Substitutions in a nanobody against an Actinobaculum HMA domain-containing protein

The target is an HMA domain-containing protein from Actinobaculum.

Target sequence: MAIDFDRTIELKISGMTCAHCVEHVREELTELHNVENVVVTLGKSLSSALIYTPQDIPDEDLINAVAEAGDYKVEEIIR

Starting nanobody (VHH), numbered sequentially along the chain: QVQLQESGGGLVQPGGSLRLSCAASGTDASLDAMGWYRQAPGKERELVASIHAGDLRMYAESVEGRFTISRDNVKNTLYLQMNSLKPEDTAMYYCRDFVDSSWGQGTQVTVSS

Modelled complex:
């Protein structure tokens, strides 16, 4: 089964240090309206969240979702 | 630091095929979160295919069924097989390491009759 996407949003996130951080961020972003898939990858300095979605999501909603997951900060939003 | 070098672009007729390569090097180079982007003149850069850990692969609707992303962990190289090429696929193609935030310099793909 092919997984295809309409558009993507990439977040660069600071403060993530472990697998629990990854799962919490993934969960909060996945709960955003109409999000189809989220893949979070832990990095040494900044971590990456790839959001696959049929519609754009306001910066405020992205930032708030990450803040709900924990003490993490969105450093960059790349569309 | 990860360094990325794209290759394999060129001029091809509609319906043709190309295979792009992205050689990754540097300390801690990894292919666990990689993507191919493209940018046509006057347009914003867009993701066309991505590959994640566990061989999770995703494609933009515009290329699904025609493009295949893959990687060779022995050669530390990311590939994009592009089949059934259309003029609208004309763009500079870039590979990106999502974690390191690295971009290559790009390879031009031109589809024209």
């Amino acid at each position: 089964m092919a997984i295809d996407f309409d558009r993507t949003i990439e977040l660069k996130i600071s403060g993530m240090t472990c697998a629990h951080c990854v799962e919490h961020v993934r969960e909060e972003l996945t709960e955003l309206h109409n999000v189809e898939n989220v893949v979070v990858t832990l990095g040494k300095s900044l971590s990456s969240a790839l959001i696959y979605t049929p519609q754009d999501i306001p910066d405020e909603d992205l930032i708030n979702a990450v803040a709900e997951a924990g003490d993490y900060k969105v450093e960059e939003i790349i569309r | 630091q990860v360094q990325l070098q794209e290759s394999g672009g060129g001029l091809v007729q509609p319906g043709g095929s190309l295979r792009l390569s992205c050689a990754a090097s540097g300390t801690d180079a990894s292919l666990d979160a990689m993507g191919w982007y493209r940018q046509a003149p006057g347009k914003e850069r867009e993701l066309v295919a991505s590959i994640h850990a566990g061989d999770l692969r995703m494609y933009a609707e515009s290329v699904e069924g025609r493009f295949t992303i893959s990687r060779d962990n022995v050669k530390n190289t990311l590939y994009l097989q592009m089949n059934s090429l259309k003029p609208e696929d004309t763009a500079m193609y870039y590979c990106r390491d999502f974690v390191d935030s690295s971009w290559g310099q790009g390879t031009q793909v031109t589809v024209s009759s």

All structures and effects described here are computed from models of the binding interface, not measured.

Mutant 1. The binder receives p.Leu56Ser in CDR2 and p.Phe98Trp in CDR3. Leu56 only grazes target Ile3 and Val39, while Phe98 rests on target Leu50 and makes a backbone hydrogen bond to target Lys12. Predicted binding is reduced relative to the starting design, which remains the baseline. Ser56 has no lasting contact. Trp98 keeps both partners and adds a hydrogen bond to target Glu10, but binder His52 leaves target Leu50. The larger ring may disturb nearby packing, though either substitution could be responsible.

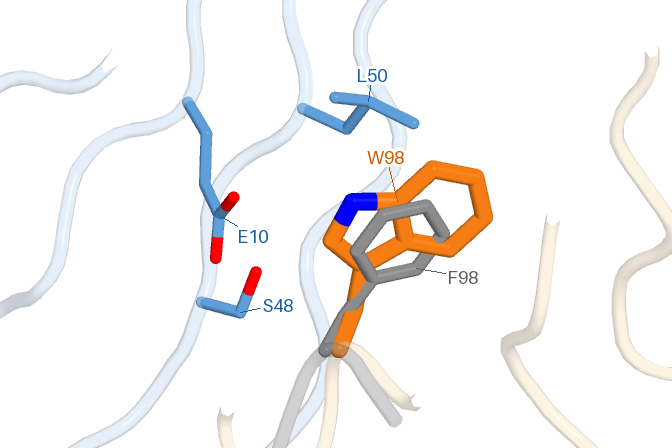
Binder p.Phe98Trp, with the old side chain in gray, the new one in orange, and target Glu10, Ser48 and Leu50 in blue. These views use one predicted model apiece and draw its polar contacts as dashes; the description keeps to bonds found in a majority of the models.

Mutant 2. In CDR1, p.Asp28Ser replaces an aspartate that forms a salt bridge with target Lys44. Predicted binding is essentially unchanged, and the baseline keeps Asp28. Ser28 finds no regular partner, so the bridge probably contributes little, as is common for ion pairs exposed to water.

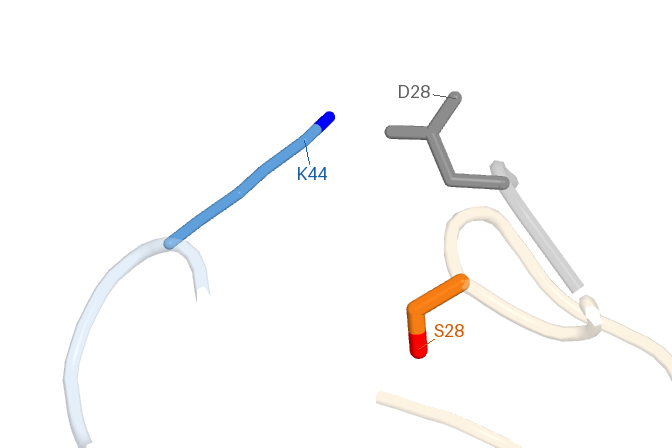
Binder p.Asp28Ser with target Lys44.

Mutant 3. Here p.Ser50Trp in CDR2 accompanies p.Phe98Gly. Ser50 hydrogen-bonds to target Tyr52, and Phe98 lies against target Leu50. The modelled interaction gets much weaker, and no reliable binding arrangement emerges. Tryptophan may be too large for the serine's site, while glycine removes a packing surface and may loosen CDR3.

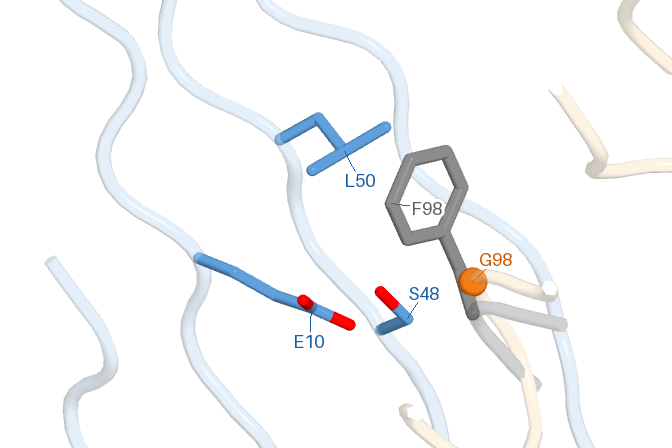
Binder p.Phe98Gly with target Glu10, Ser48 and Leu50.

Mutant 4. The substitutions are p.Tyr59Trp in CDR2 and p.Phe98Leu. The backbone of Tyr59 pairs with those of target Ile3 and Phe5, and Phe98 covers target Leu50. Together they are predicted to diminish binding sharply. Trp59 loses the backbone hydrogen bonds, and binder Glu64 leaves target Asp4. Leu98 makes backbone hydrogen bonds to target Lys12 and Ser48 but gives up the Leu50 packing. Loosening two separate patches probably accounts for the size of the loss.

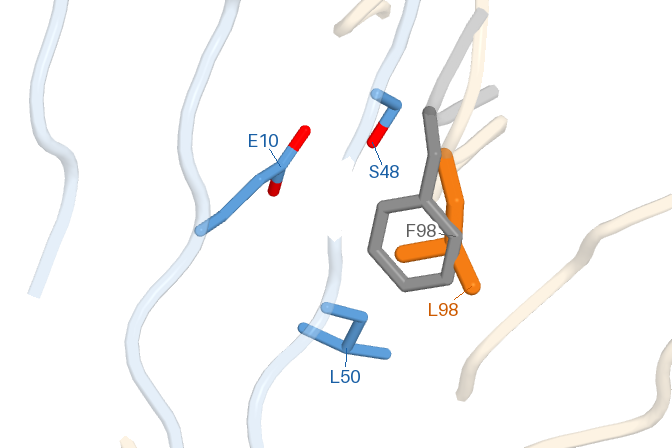
Binder p.Phe98Leu with target Glu10, Ser48 and Leu50.

Mutant 5. On its own, p.Phe98His changes the ring that sits on target Leu50. It is predicted to destabilize the complex. His98 retains the backbone bond to target Lys12 but leans on target Glu10 instead of Leu50. A smaller, polar ring seems a poor substitute for phenylalanine against this hydrophobic side chain.

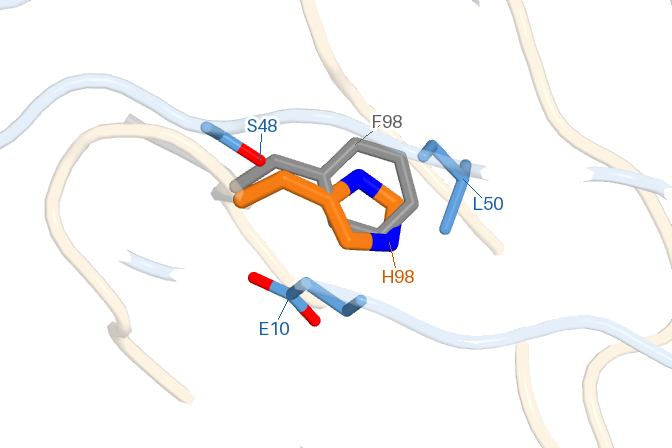
Binder p.Phe98His with target Glu10, Ser48 and Leu50.

Mutant 6. Two tyrosines enter through p.Ala33Tyr in CDR1 and p.Val99Tyr in CDR3. Both original residues touch target Thr41, and Val99 also makes a backbone hydrogen bond to target Lys12. The modelled interaction gets weaker. Both tyrosines still reach Thr41, and Tyr33 adds target Val39, but position 99 loses its hydrogen bond and binder His52 comes off target Leu50. Extra bulk around Thr41 may push the surfaces out of alignment.

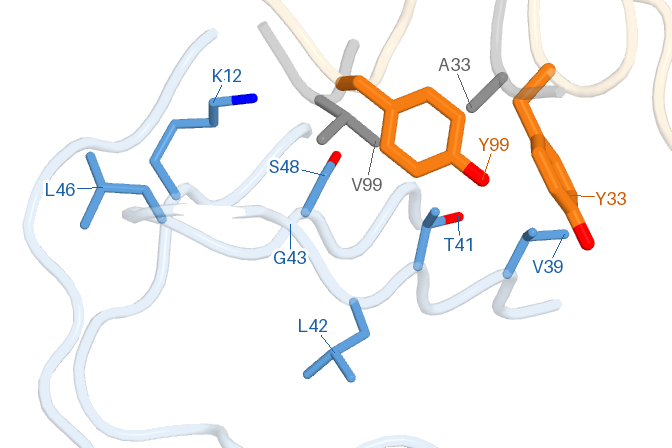
Binder p.Val99Tyr and p.Ala33Tyr with target residues including Lys12, Val39 and Thr41.

Mutant 7. This mutant combines p.Arg57Phe in CDR2 with p.Phe98Glu. Arg57 just brushes target Ile3, whereas Phe98 contacts target Leu50 and Lys12. Predicted binding is greatly reduced, and the nanobody's placement is too uncertain to assign contacts. Glu98 would put a negative charge near target Glu10 and remove hydrophobic packing, although Phe57 may contribute too.

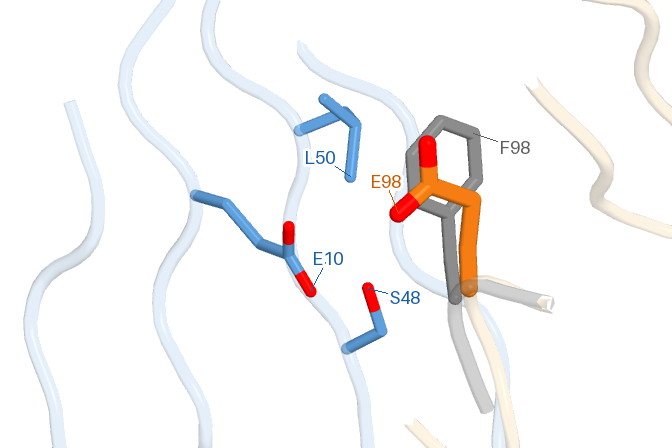
Binder p.Phe98Glu laid onto the baseline pose, with target Glu10, Ser48 and Leu50.

Mutant 8. In CDR3, p.Arg96Gln replaces the arginine that forms a salt bridge with target Glu10. The substitution is predicted to diminish binding. Gln96 only skims target Glu10, Lys12 and Ile78, and new packing of binder Glu61 on target Phe5 and binder Phe98 on Glu10 does not compensate. This charge pair appears to matter, and a shorter, neutral amide cannot reproduce it.

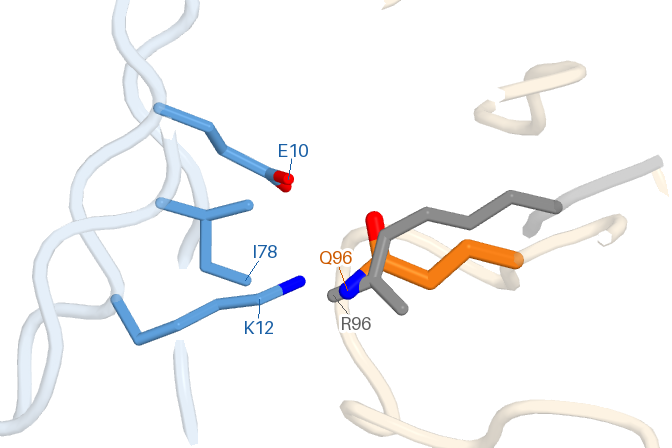
Binder p.Arg96Gln with target Glu10, Lys12 and Ile78.

Mutant 9. The single substitution p.Ala33Leu enlarges a side chain that sits against target Thr41. The complex is predicted to be strongly destabilized, with no dependable docking geometry. Together with mutant 6, this suggests that position 33 prefers a small residue, though the contacts do not explain why leucine fares worse than the tyrosine pair.

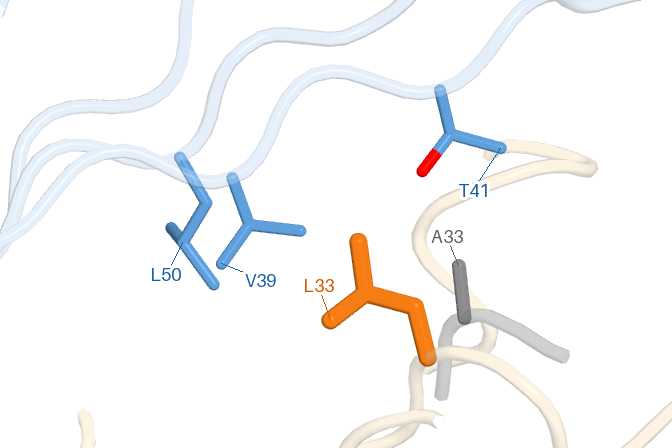
Binder p.Ala33Leu with target Val39, Thr41 and Leu50.

Mutant 10. With p.Tyr59Leu, an aliphatic residue replaces the tyrosine whose backbone pairs with target Ile3 and Phe5. Predicted binding is improved, and this mutant becomes the baseline. Leu59 preserves the pairing and adds packing against target Ala2. Binder Arg57 also reaches Ala2, and binder Glu61 settles against target Phe5 and Asp6. The more compact side chain probably lets this stretch lie closer along the target's N-terminal strand.

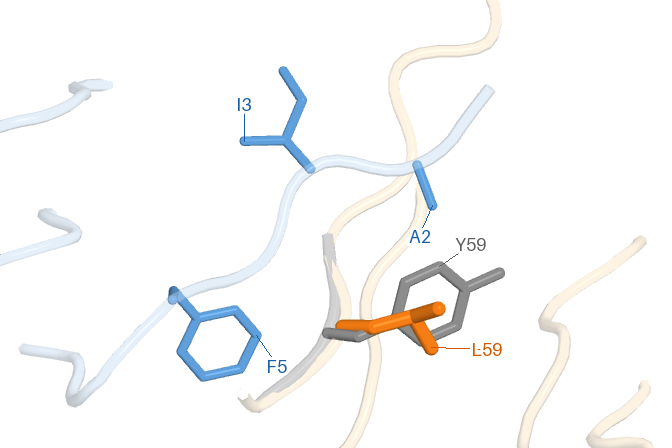
Binder p.Tyr59Leu with target Ala2, Ile3 and Phe5.

Mutant 11. The new baseline receives p.Ser50Leu and p.Leu59Lys. Ser50 hydrogen-bonds to target Tyr52, and Leu59 contacts target Ala2, Ile3 and Phe5. The modelled interaction gets far weaker, leaving no trustworthy contacts to inspect. A leucine side chain cannot supply the serine's hydrogen bond, and lysine brings charge to a largely nonpolar patch. Either could underlie the loss.

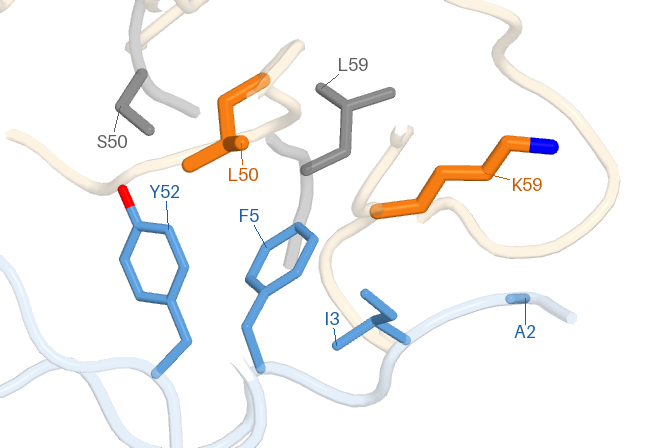
Binder p.Leu59Lys and p.Ser50Leu with target Ala2, Ile3, Phe5 and Tyr52.

Mutant 12. Next come p.Leu56Val and p.Leu59Phe. Leu56 lightly touches target Ile3 and Val39, while Leu59 rests on target Ala2 and pairs with the adjoining strand. Predicted binding is reduced. Val56 has no persistent partner, and Phe59 keeps the leucine's contacts. Binder Met58 gains target Asn37, but binder Arg57 and Glu61 lose their packing on target Ala2 and Phe5, respectively. An aromatic ring may undo the close fit of mutant 10, although its effect is not isolated.

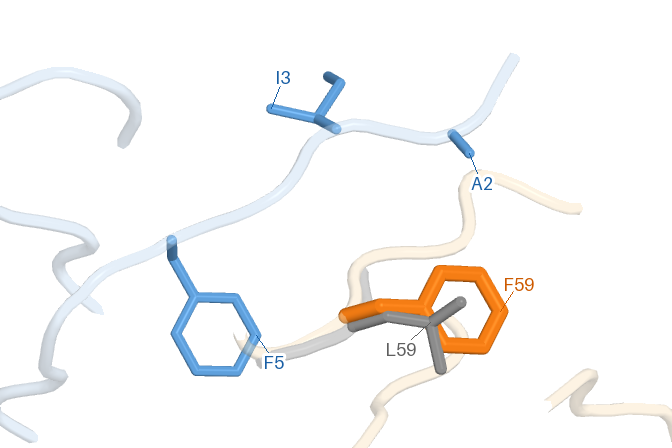
Binder p.Leu59Phe with target Ala2, Ile3 and Phe5.

Mutant 13. Both p.Leu56Trp and p.Val99Ile add bulk. Leu56 grazes target Ile3 and Val39, and Val99 engages target Thr41 and Lys12. The pair is predicted to destabilize the complex markedly. Trp56 makes only glancing contact, while Ile99 stays on Thr41 but loses the backbone bond to Lys12. Binder Ala33, His52 and Arg57 also lose packing contacts, suggesting that the added volume shifts the wider interface.

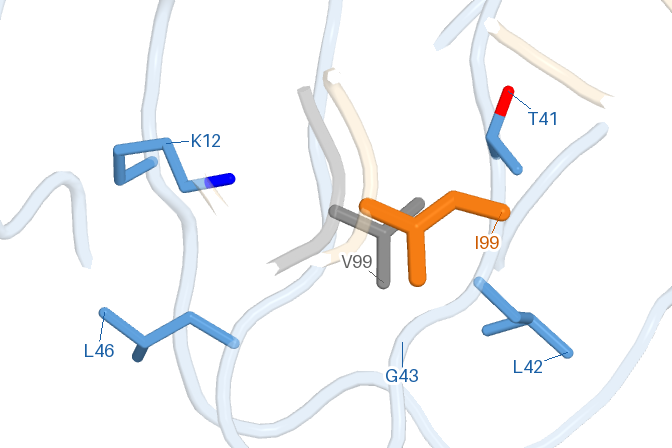
Binder p.Val99Ile with target Lys12, Thr41, Leu42, Gly43 and Leu46.

Mutant 14. This mutant carries p.Leu56Gly and p.Phe98Met, replacing a marginal neighbor of target Ile3 and Val39 and the ring on target Leu50. Predicted binding is severely reduced, and the model settles on no convincing arrangement. Flexible methionine may not reproduce the ring's flat surface, and glycine may make CDR2 too mobile.

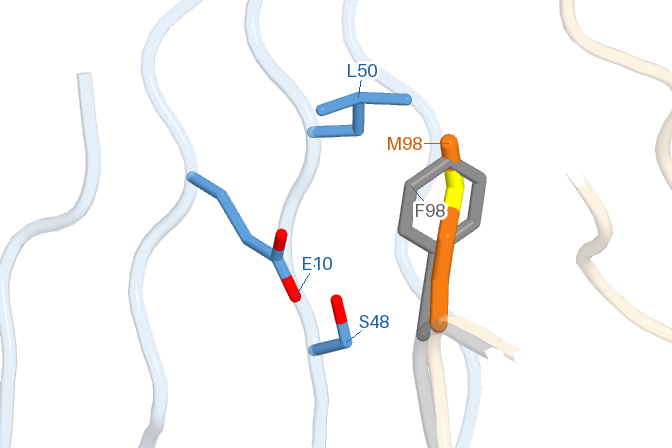
Binder p.Phe98Met with target Glu10, Ser48 and Leu50.

Mutant 15. The substitutions are p.Asp28Asn and p.Leu59Ile. Asp28 touches and ion-pairs with target Lys44, while Leu59 meets target Ala2, Ile3 and Phe5. The combination is predicted to boost binding, and both enter the baseline. Asn28 has no stable contact. Ile59 keeps the leucine's interactions and adds target Asp4, which binder Glu64 releases, and binder Met58 gains target Asn37. Beta-branched isoleucine favors extended backbones and may suit the strand pairing, but neither substitution is tested alone.

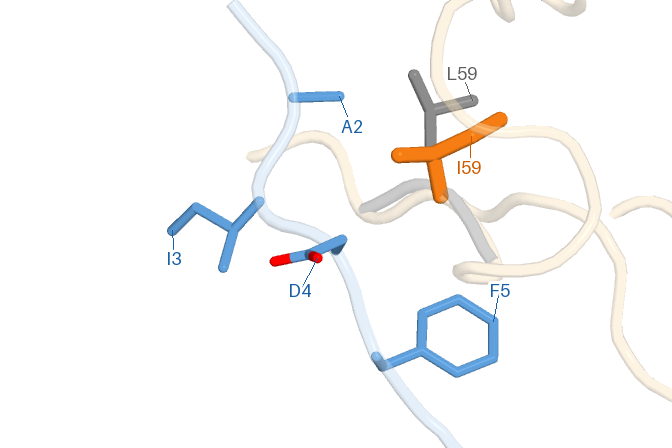
Binder p.Leu59Ile with target Ala2, Ile3, Asp4 and Phe5.

Mutant 16. CDR2 takes p.His52Tyr and p.Arg57Pro. Binder His52 lies against target Val39 and Leu50 and hydrogen-bonds to target Tyr52. Binder Arg57 now touches target Ala2 and shares a backbone hydrogen bond with target Ile3. The modelled interaction gets much weaker, with no well-defined binding mode. Tyrosine may crowd the histidine's site, and proline, lacking an amide hydrogen, may disrupt the strand pairing.

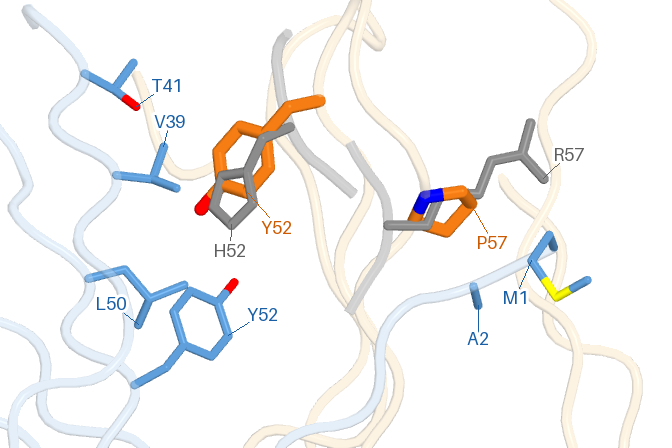
Binder p.His52Tyr and p.Arg57Pro with target residues including Ala2, Val39, Leu50 and Tyr52.

Mutant 17. Here p.Ile59Leu accompanies p.Ser101Arg in CDR3. Ile59 packs against target Ala2 and Asp4, and Ser101 hydrogen-bonds to target Lys12. These substitutions are predicted to diminish binding. Leu59 loses Asp4, Arg101 trades its hydrogen bond for packing on target Leu46, and binder Met58 leaves target Asn37. Gains elsewhere, including a hydrogen bond from binder Tyr37 to target Glu10, fall short. Reduced strand packing and a positive charge near Lys12 are both plausible causes.

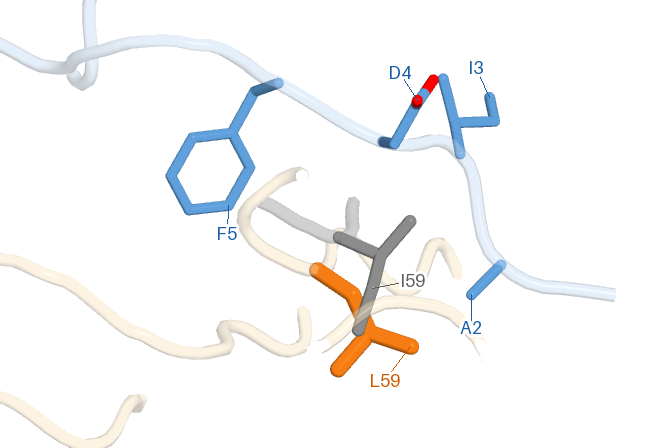
Binder p.Ile59Leu with target Ala2, Ile3, Asp4 and Phe5.

Mutant 18. The binder receives p.Ser50Gln and p.Arg96His. Ser50 supplies the hydrogen bond to target Tyr52, and Arg96 the salt bridge to target Glu10. Predicted binding is greatly reduced, and the new contacts cannot be reliably assigned. Glutamine may be too long for the serine's site, while short, mostly neutral histidine is unlikely to sustain the bridge.

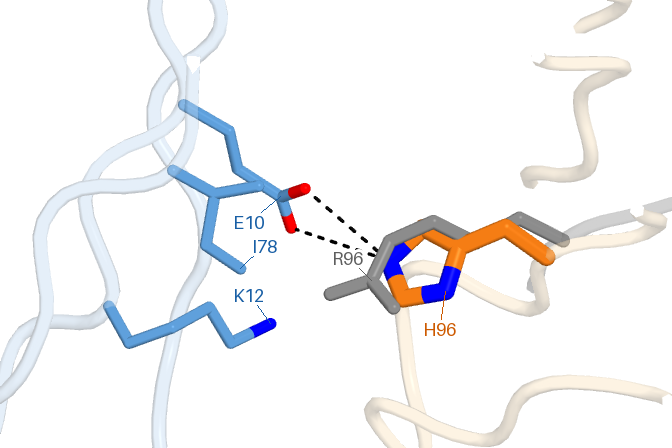
Binder p.Arg96His with target Glu10, Lys12 and Ile78.

The best design overall is mutant 15, which differs from the start by p.Asp28Asn and p.Tyr59Ile. Its predicted binding is greatly improved over the start, and its interface is modelled with confidence.

Final sequence: QVQLQESGGGLVQPGGSLRLSCAASGTNASLDAMGWYRQAPGKERELVASIHAGDLRMIAESVEGRFTISRDNVKNTLYLQMNSLKPEDTAMYYCRDFVDSSWGQGTQVTVSS

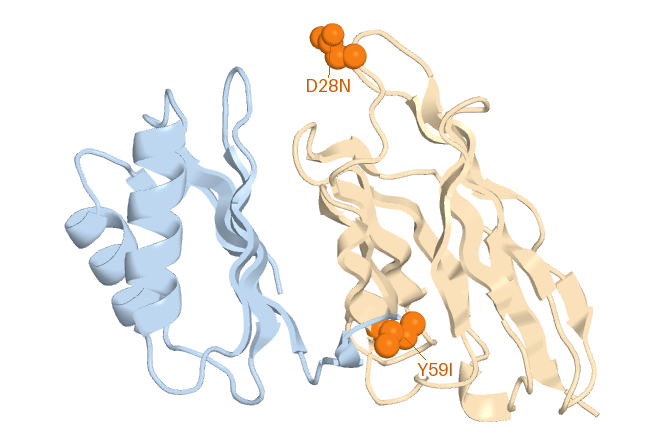
The final complex, with the target in pale blue, the binder in pale orange and the side chains that differ from the start as orange spheres.

Against this target, the predictions favor a binder whose residues 57 to 61 run along the N-terminal strand, making backbone hydrogen bonds to target Ile3 and Phe5. Position 59 does best with a branched aliphatic side chain, leucine or isoleucine, rather than an aromatic ring. Binder Leu47, Met58 and Ala60 also pack around target Phe5, although they are never varied. Small, polar Ser50 and the His52 ring of the binder both hydrogen-bond to target Tyr52, and every paired mutant that enlarges either fares poorly.

In CDR3, the models favor positively charged Arg96 opposite target Glu10, a nonpolar Phe98 ring on target Leu50, compact Val99 on target Thr41, and small, polar Ser101 beside target Lys12. The salt bridge from binder position 28 appears dispensable. The predictions argue against added bulk at binder positions 33, 50 and 99, loss of charge at 96, replacement of Phe98, and proline in the paired strand, although several of these cautions rest only on double substitutions.